Side-chain swaps in a nanobody against a bacterial DUF481 domain-containing protein

The target is a bacterial DUF481 domain-containing protein: MFRRTPVLRHLIRALLPLSVSALALPSLAQEENSVSTELEFGAIVTSGNSDDQNVKFKGTVDWNRGDWIYGFSSDGFRSSKNNELNAQRLYHVGRAGHNINEFSFINARVSYEDDRFSGFDSQSDFSVNYGRNMLRSSSSMTLAINVGLGMRRSVRMDKSSNEAIGRVEGNYVWNLSPSASFTQDFSLDSGSDSSIFRLESGLQSQIMDNLSLRFSIKIKHQTQVPIGREETDTETAATLVLSF

The binder, numbered sequentially like the target, starts as this nanobody: QVQLQESGGGLVQAGGSLRLSCAASGRTSRLNYMGWYRQAPGKEREFVATINRGGSTFYADSVKGRFTISRDNAKNTVYLQMNSLKPEDTAVYYCAAGEGALSGYLPFVIGYYKYWGQGTQVTVSS

Predicted complex (target, then binder):
Amino acid sequence: MFRRTPVLRHLIRALLPLSVSALALPSLAQEENSVSTELEFGAIVTSGNSDDQNVKFKGTVDWNRGDWIYGFSSDGFRSSKNNELNAQRLYHVGRAGHNINEFSFINARVSYEDDRFSGFDSQSDFSVNYGRNMLRSSSSMTLAINVGLGMRRSVRMDKSSNEAIGRVEGNYVWNLSPSASFTQDFSLDSGSDSSIFRLESGLQSQIMDNLSLRFSIKIKHQTQVPIGREETDTETAATLVLSF
Amino acid sequence: QVQLQESGGGLVQAGGSLRLSCAASGRTSRLNYMGWYRQAPGKEREFVATINRGGSTFYADSVKGRFTISRDNAKNTVYLQMNSLKPEDTAVYYCAAGEGALSGYLPFVIGYYKYWGQGTQVTVSS
Repeated sequence: MFRRTPVLRHLIRALLPLSVSALALPSLAQEENSVSTELEFGAIVTSGNSDDQNVKFKGTVDWNRGDWIYGFSSDGFRSSKNNELNAQRLYHVGRAGHNINEFSFINARVSYEDDRFSGFDSQSDFSVNYGRNMLRSSSSMTLAINVGLGMRRSVRMDKSSNEAIGRVEGNYVWNLSPSASFTQDFSLDSGSDSSIFRLESGLQSQIMDNLSLRFSIKIKHQTQVPIGREETDTETAATLVLSF
Repeated sequence: QVQLQESGGGLVQAGGSLRLSCAASGRTSRLNYMGWYRQAPGKEREFVATINRGGSTFYADSVKGRFTISRDNAKNTVYLQMNSLKPEDTAVYYCAAGEGALSGYLPFVIGYYKYWGQGTQVTVSS
């Protein structure tokens, strides 16, 4: 198996750094039992008449101390078709925030994206955001809206550019039952050079005590891309989610 | 799953006190905020108080200074001490618990609370 499949070697390479990072984060929060971790993984590999590979992983750690709220996530996706790579991206997000009052909060957000097929070597964002919970009286749904300002650094061919951005983000959760939920996350990072829209829809159902099955659709749309690149990328995945 | 069991409800005269308890059992390691909501007849369920694992508390304005929430993490139990009770405090009191840290959510948002008890009646007579 390993002798015939450079694609499998790339799969192992793509997974190792993120797996190590996700495992290290719970250790850093060893003082409190309020840390929440999710690990998400899915893979579809075919060989023979069709040599296809799709691998998805995501690690999320959320943590709070008093009114302070912290989060970190690593999200990765790799796809090849007929032994030719057609998607590879890695997306890290860090957040630190503080409650202002009973319905609002402020947070700082940093992100780093290595999207091989975007035409950029990397894109990094920093923003400060004001957030508000919109569905305060609903017993089954939540919606948080964040609005903020910041800057983006894009790197291409060893050259970098900076631009100011405005950010709008929405995070919607619908608890369909004690064991199933629907989520809808969207964001728009609007800049003078380019705007990036992201959408993720997910349906998740608990299989066992700490294990869930998730189906998700992600869309990324960027209004200005290098010549020869597509403005819109779509990812569909079925994954297992381990929560602890 | 997590199960929540309330106790301590009852009938009390105006100006009196009651102490509610809520014990969580099952898969409690991911629980963070635990708290209380109440529902009077004909009204929507409303926030009363909540407390996280670290001891940070939040109260509705209508109960500040009269109610005190506390928590025993070893027993996975939250308590609501209700003093200077008024007839308008009459309601069914529900224990509620949510999982994980809240990036982008506030602990007063009812949709955060995934787990709910069956409720305990508190009646304050004039």

All structures and outcomes here are computer predictions of binding, based on how a model rates the interface, and none is measured.

What does Y105F/I110E do? In the binder's CDR3, Tyr105 only grazes target Ile69, Asn99, Phe105 and Asn133, while Ile110 rests on the target's serine loop, Ser137 to Ser139.

The modelled interaction gets stronger, and this mutant becomes the running best. Binder Phe105 settles against target Ile69 and Phe105, while Glu110 stays on the loop and forms a backbone-to-backbone hydrogen bond with target Arg136. Closer hydrophobic packing or the new bond could be responsible, since the swaps arrive together.

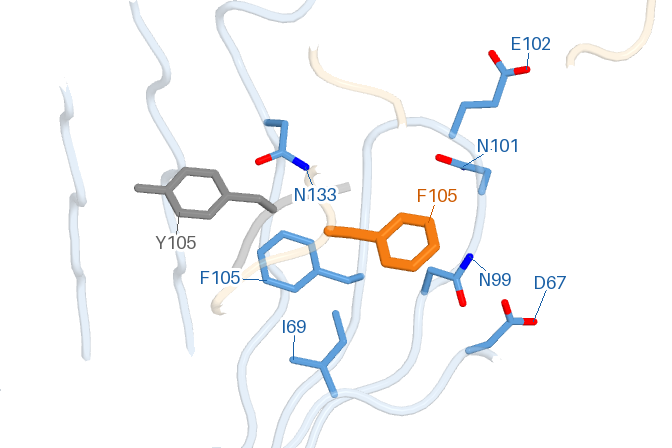
Y105F near target Ile69 and Phe105, with the old side chain gray, the new one orange and target residues blue. Each close-up shows one of several predicted models, with close polar atoms joined by dashes; only those that persist from model to model count as bonds in the text.

How does F105T fare, replacing the binder ring that lies against target Ile69 and Phe105?

It ranks about the same and is not kept. Threonine only brushes target Phe105, Asn133 and Thr142, but the binder shifts. Its Arg30 gains hydrogen bonds to target Ser36 and Phe244, and its Asn52 replaces Ser56 in bonding to target Gly66, which may offset the lost packing.

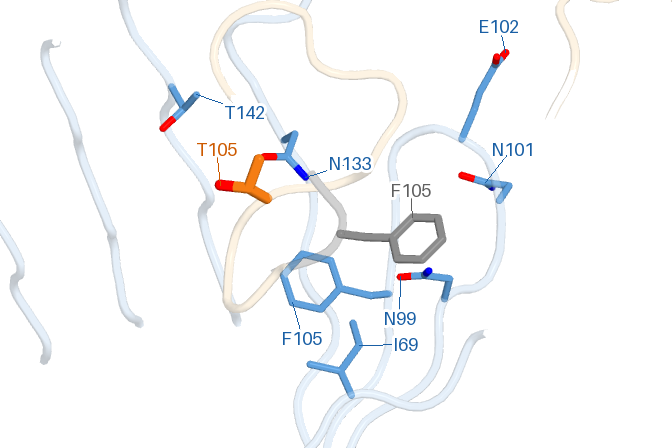
F105T beside target Ile69, Phe105, Asn133 and Thr142.

Binder Lys114, in CDR3, lightly touches target Pro178. What follows from K114F?

The mutant ranks lower, so lysine stays. The model cannot place this binder with confidence, leaving no contacts to explain the drop.

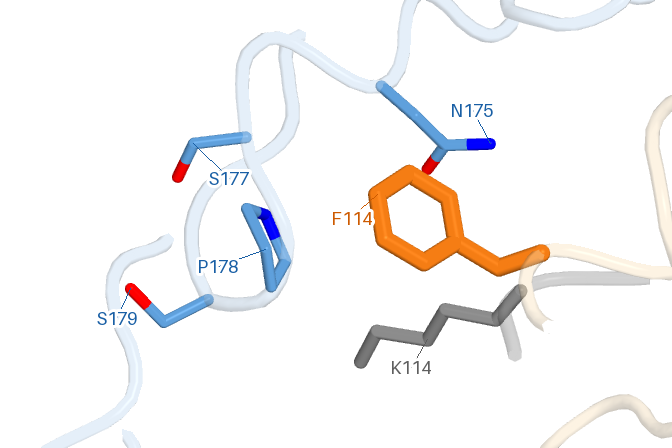
K114F near target Asn175 and Pro178.

What happens with N52Y, where the binder's CDR2 asparagine hydrogen-bonds to target Ser34?

The ranking hardly moves, and the running best stands. Tyr52 leans on target Asn64. Elsewhere, binder Tyr112 gains contacts with target Asn133 and Thr142 while binder Phe105 and Val109 lose packing, so gains and losses may cancel.

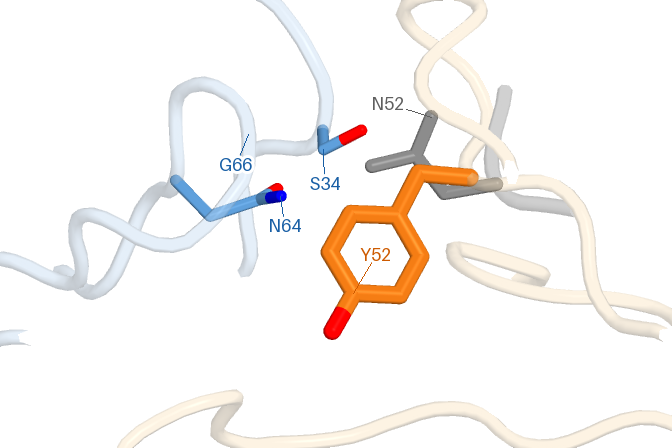
N52Y with target Ser34, Asn64 and Gly66.

The backbone of binder Gly111, in CDR3, hydrogen-bonds to target Asn175 and to the backbone of target Ser138. What is the effect of G111K?

The modelled interaction gets far weaker, and glycine is retained. No reliable pose emerges. Glycine has no side chain and can adopt unusual backbone angles, so lysine plausibly prevents the close approach these bonds need.

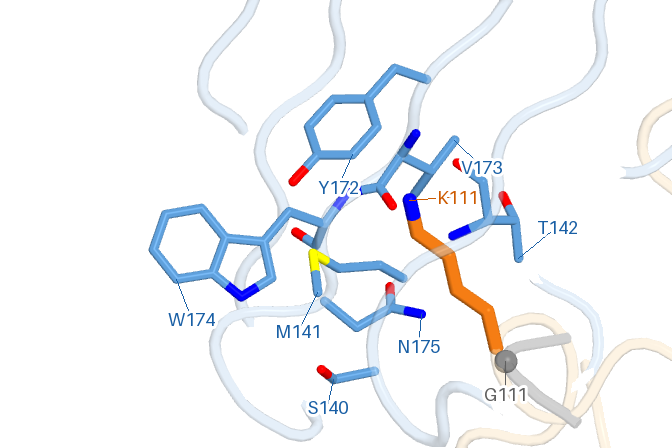
G111K laid onto the earlier design's pose, near target Ser140, Thr142 and Asn175.

Binder Gly104, also in CDR3, makes only glancing contact with target Phe105. How does G104I compare?

It ranks higher and becomes the running best. Ile104 reaches target Asn171, which suggests that the branched hydrocarbon side chain fills space that glycine leaves empty.

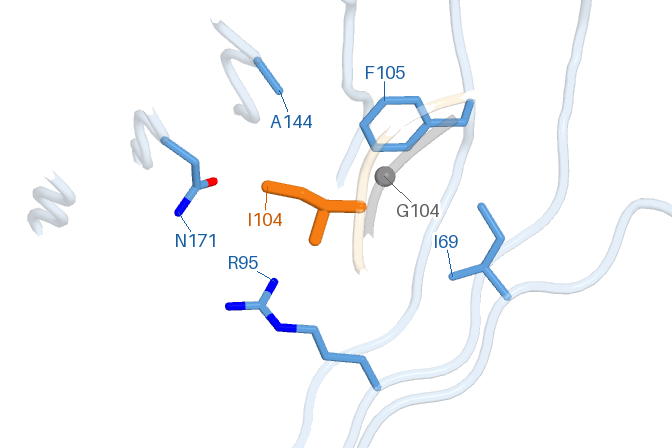
G104I among target Arg95, Phe105 and Asn171.

What comes of N52T, with binder Asn52 now resting against target Ser34?

The mutant ranks far lower and is dropped. Thr52 scarcely reaches target Asn64. Binder Tyr33 loses its hydrogen bond to that residue, and binder Ile104 and Val109 lose packing, despite new contacts at target Asn133. Since the larger tyrosine is tolerated in an earlier background, threonine's short, branched shape is a likelier cause than bulk.

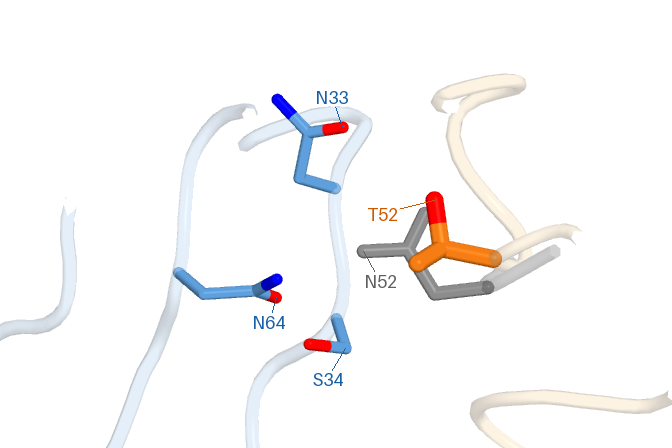
N52T near target Asn33, Ser34 and Asn64.

Where does R27Y/G111E rank? Binder Arg27, in CDR1, forms a salt bridge with target Asp209, and binder Gly111 bonds through its backbone to target Ser138 and Asn175.

It ranks far lower, and neither swap is kept. The model finds no dependable pose. Tyrosine cannot form the salt bridge and glutamate may crowd the glycine site, but this mutant cannot separate the two effects.

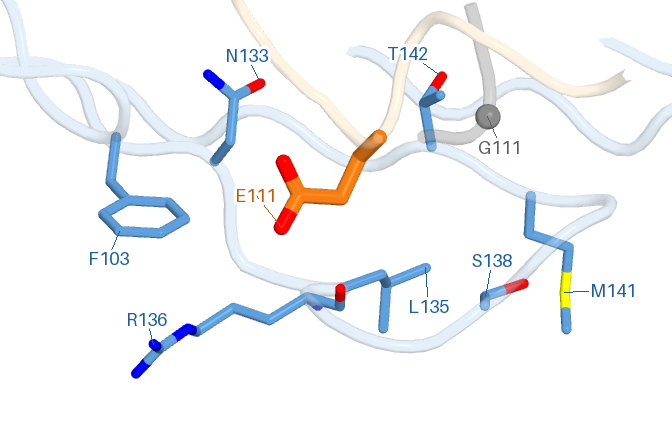
G111E near target Arg136, Ser138 and Met141.

What about A101P/E110L? In CDR3, binder Ala101 makes a backbone hydrogen bond to target Ser36 and sits against Asp62 and Trp63. Binder Glu110 pairs with the backbone of target Arg136 and lies along the serine loop.

The modelled interaction becomes much weaker, so both swaps are discarded. In a shifted pose, Pro101 retains only target Asp62, and Leu110 moves to target Asn99, Glu102 and Asn133. Proline lacks a backbone NH and restricts loop shape, which could matter, but neither swap can be blamed alone.

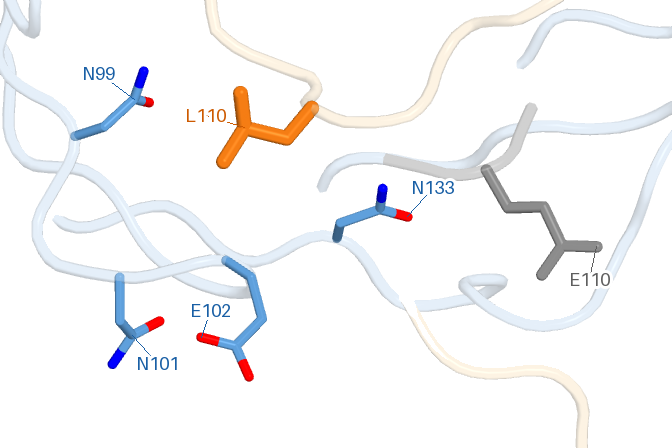
E110L with the old binder laid onto the new pose, near target Asn99, Glu102 and Asn133.

Binder Asn32, in CDR1, just skims target Ser34 and Asn64. What does N32Y bring?

The modelled interaction gets stronger, making this the running best. Tyr32 hydrogen-bonds to the backbones of target Ser34 and Asn64 and presses against both residues and Ser36. Binder Asn52 also gains a bond to the target backbone at Asn64, as does binder Arg53 at Asn33 and Val35. Tyrosine's length and hydroxyl probably let it bridge two target strands and help seat CDR2.

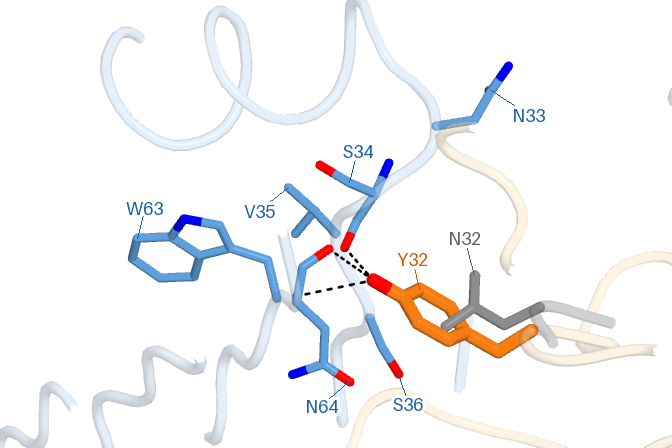
N32Y with target Ser34, Ser36 and Asn64.

How does the design respond to G100T, at a CDR3 glycine in faint contact with target Ser36?

It ranks far lower, and glycine stays. Thr100 hydrogen-bonds to target Ser34 and meets Asp62 and Trp63, but the binder moves. Its Tyr32 loses the bond to Ser34, its Arg27 no longer rests on target Asp209, and its Arg30 changes partners. The new contacts seem to come at the cost of CDR1's fit.

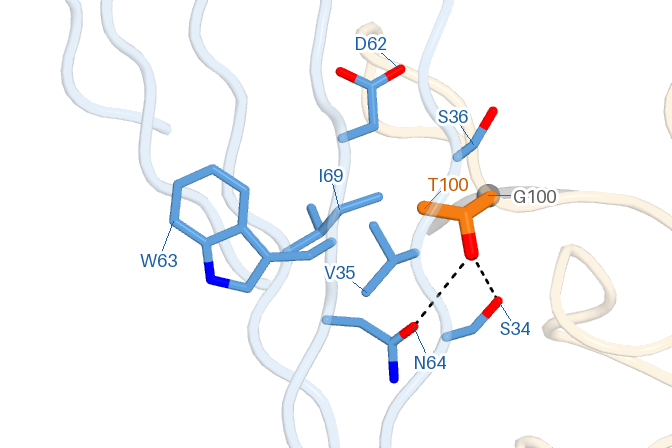
G100T with the old binder laid onto the new pose, near target Ser34, Asp62 and Trp63.

Binder Phe105 now lies against target Phe105, Asn133, Thr142 and Ala144. What if F105Y restores the starting residue?

The modelled interaction is essentially unchanged, and phenylalanine remains. Tyrosine contacts the same residues, with a hydrogen bond to Thr142, so either ring appears to suit this patch. That hints that I110E matters more in Y105F/I110E, although the background has since changed.

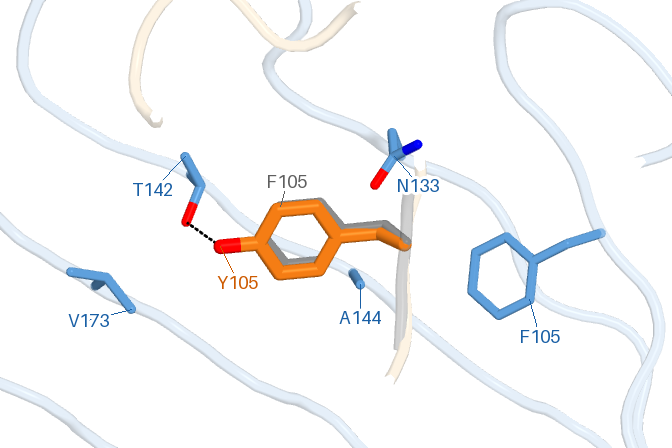
F105Y against target Phe105, Asn133, Thr142 and Ala144.

What does G111E do alone, at the binder glycine bonded to target Ser138 and Asn175?

The modelled interaction gets far weaker, and the swap is rejected. Again the binder cannot be placed reliably, so G111E is enough for a large drop without R27Y. Because lysine and glutamate both fare badly, size or backbone geometry is a likelier cause than the sign of the charge.

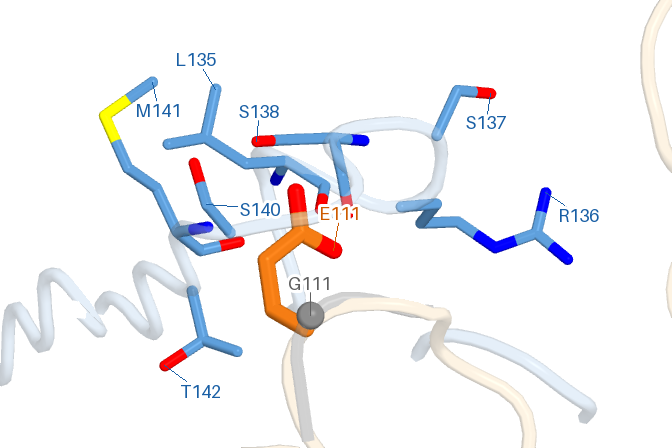
G111E laid onto the earlier design's pose, near target Arg136, Ser138 and Met141.

Binder Ala101 touches target Asp62 and bonds through its backbone to target Ser36. How does A101L turn out?

This mutant ranks far lower, so alanine is kept. Leucine preserves both contacts and adds target Trp63, Asn64 and Ile69. However, neighboring binder Leu102 loses its backbone bond to target Asn64, and binder Leu106 trades target Asn99 for Thr142. The bulk probably rearranges CDR3 in a way that new bonds elsewhere do not repay.

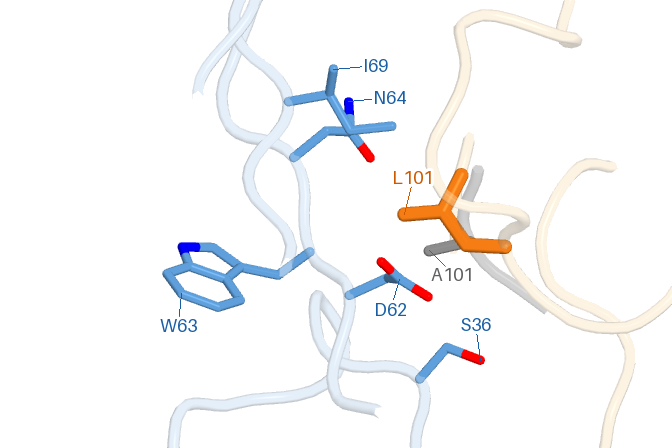
A101L among target Ser36, Asp62, Trp63, Asn64 and Ile69.

What results from E110H, where the binder's glutamate touches target Ser139 and pairs with the backbone of target Arg136?

The rank is about level, and Glu110 stays. Histidine keeps the backbone bond and lies along target Ser137 to Ser139. The backbone pairing therefore seems to matter more than a negative charge.

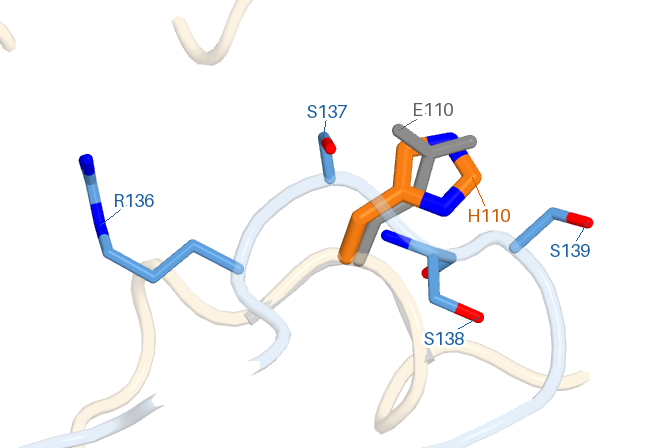
E110H alongside target Arg136, Ser137, Ser138 and Ser139.

Binder Val109, in CDR3, sits against target Asn133 and Thr142. Where does V109Q land?

It ranks about even with the running best and is not carried forward. Glutamine keeps both contacts and adds a hydrogen bond to Asn133. That bond may only repay the cost of drawing a polar group out of water.

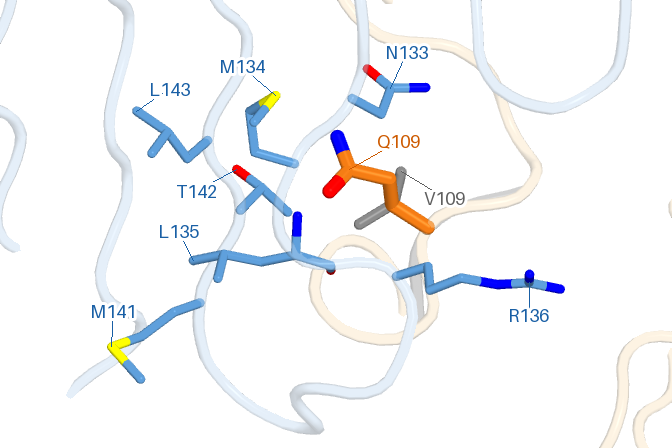
V109Q near target Asn133 and Thr142.

How does R27K/Y115W fare? Binder Arg27 has its salt bridge to target Asp209, and binder Tyr115, in CDR3, rests on target Pro178.

The modelled interaction stays much the same, and neither swap is adopted. Lys27 touches Asp209 without the salt bridge, and Trp115 still meets Pro178. Keeping a positive charge and an aromatic ring may suffice, though opposing effects could also cancel.

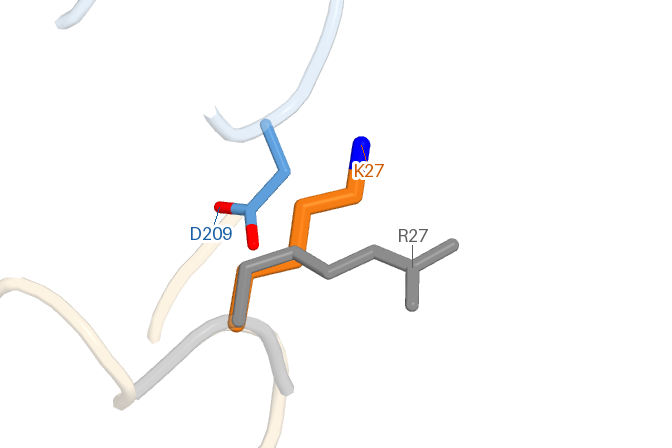
R27K beside target Asp209.

The overall best carries N32Y/G104I/Y105F/I110E and ranks far higher than the start, with moderate confidence in its predicted interface: QVQLQESGGGLVQAGGSLRLSCAASGRTSRLYYMGWYRQAPGKEREFVATINRGGSTFYADSVKGRFTISRDNAKNTVYLQMNSLKPEDTAVYYCAAGEGALSIFLPFVEGYYKYWGQGTQVTVSS

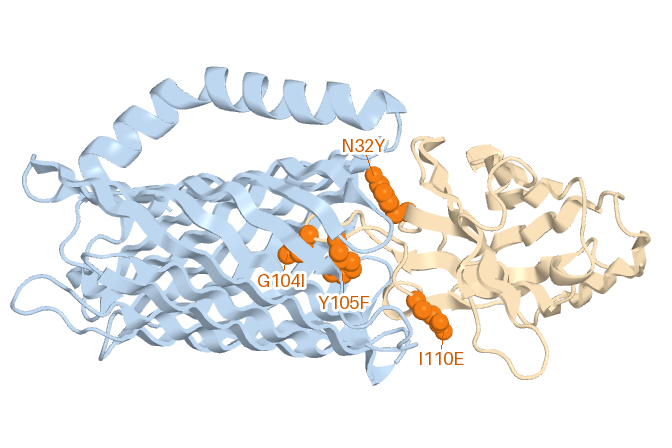
The whole final complex, with the target pale blue, the binder pale orange and side chains that differ from the start as orange spheres.

Against this target, the predictions favor larger side chains at two loosely engaged binder positions: tyrosine at 32, bridging target Ser34 and Asn64, and isoleucine at 104, against target Arg95, Phe105 and Asn171. At binder position 105, either phenylalanine or tyrosine covers the patch around target Phe105 and Thr142, while threonine keeps pace in a shifted pose.

Much of the predicted interface rests on hydrogen bonds involving backbone atoms. Binder Asn52, Arg53 and Ser56 bond to the target's main chain, binder Ala101 and Leu102 to target Ser36 and Asn64, and binder Glu110 and Gly111 to target Arg136, Ser138 and Asn175. There is some latitude in the binder: glutamate or histidine at 110, valine or glutamine at 109 and, tested only together, lysine at 27 facing target Asp209 and tryptophan at 115 on target Pro178.

The predictions favor keeping binder Gly100, Ala101 and Gly111 small, and avoiding threonine at 52 and phenylalanine at 114. Added contacts appear to help only when the surrounding hydrogen bonds survive.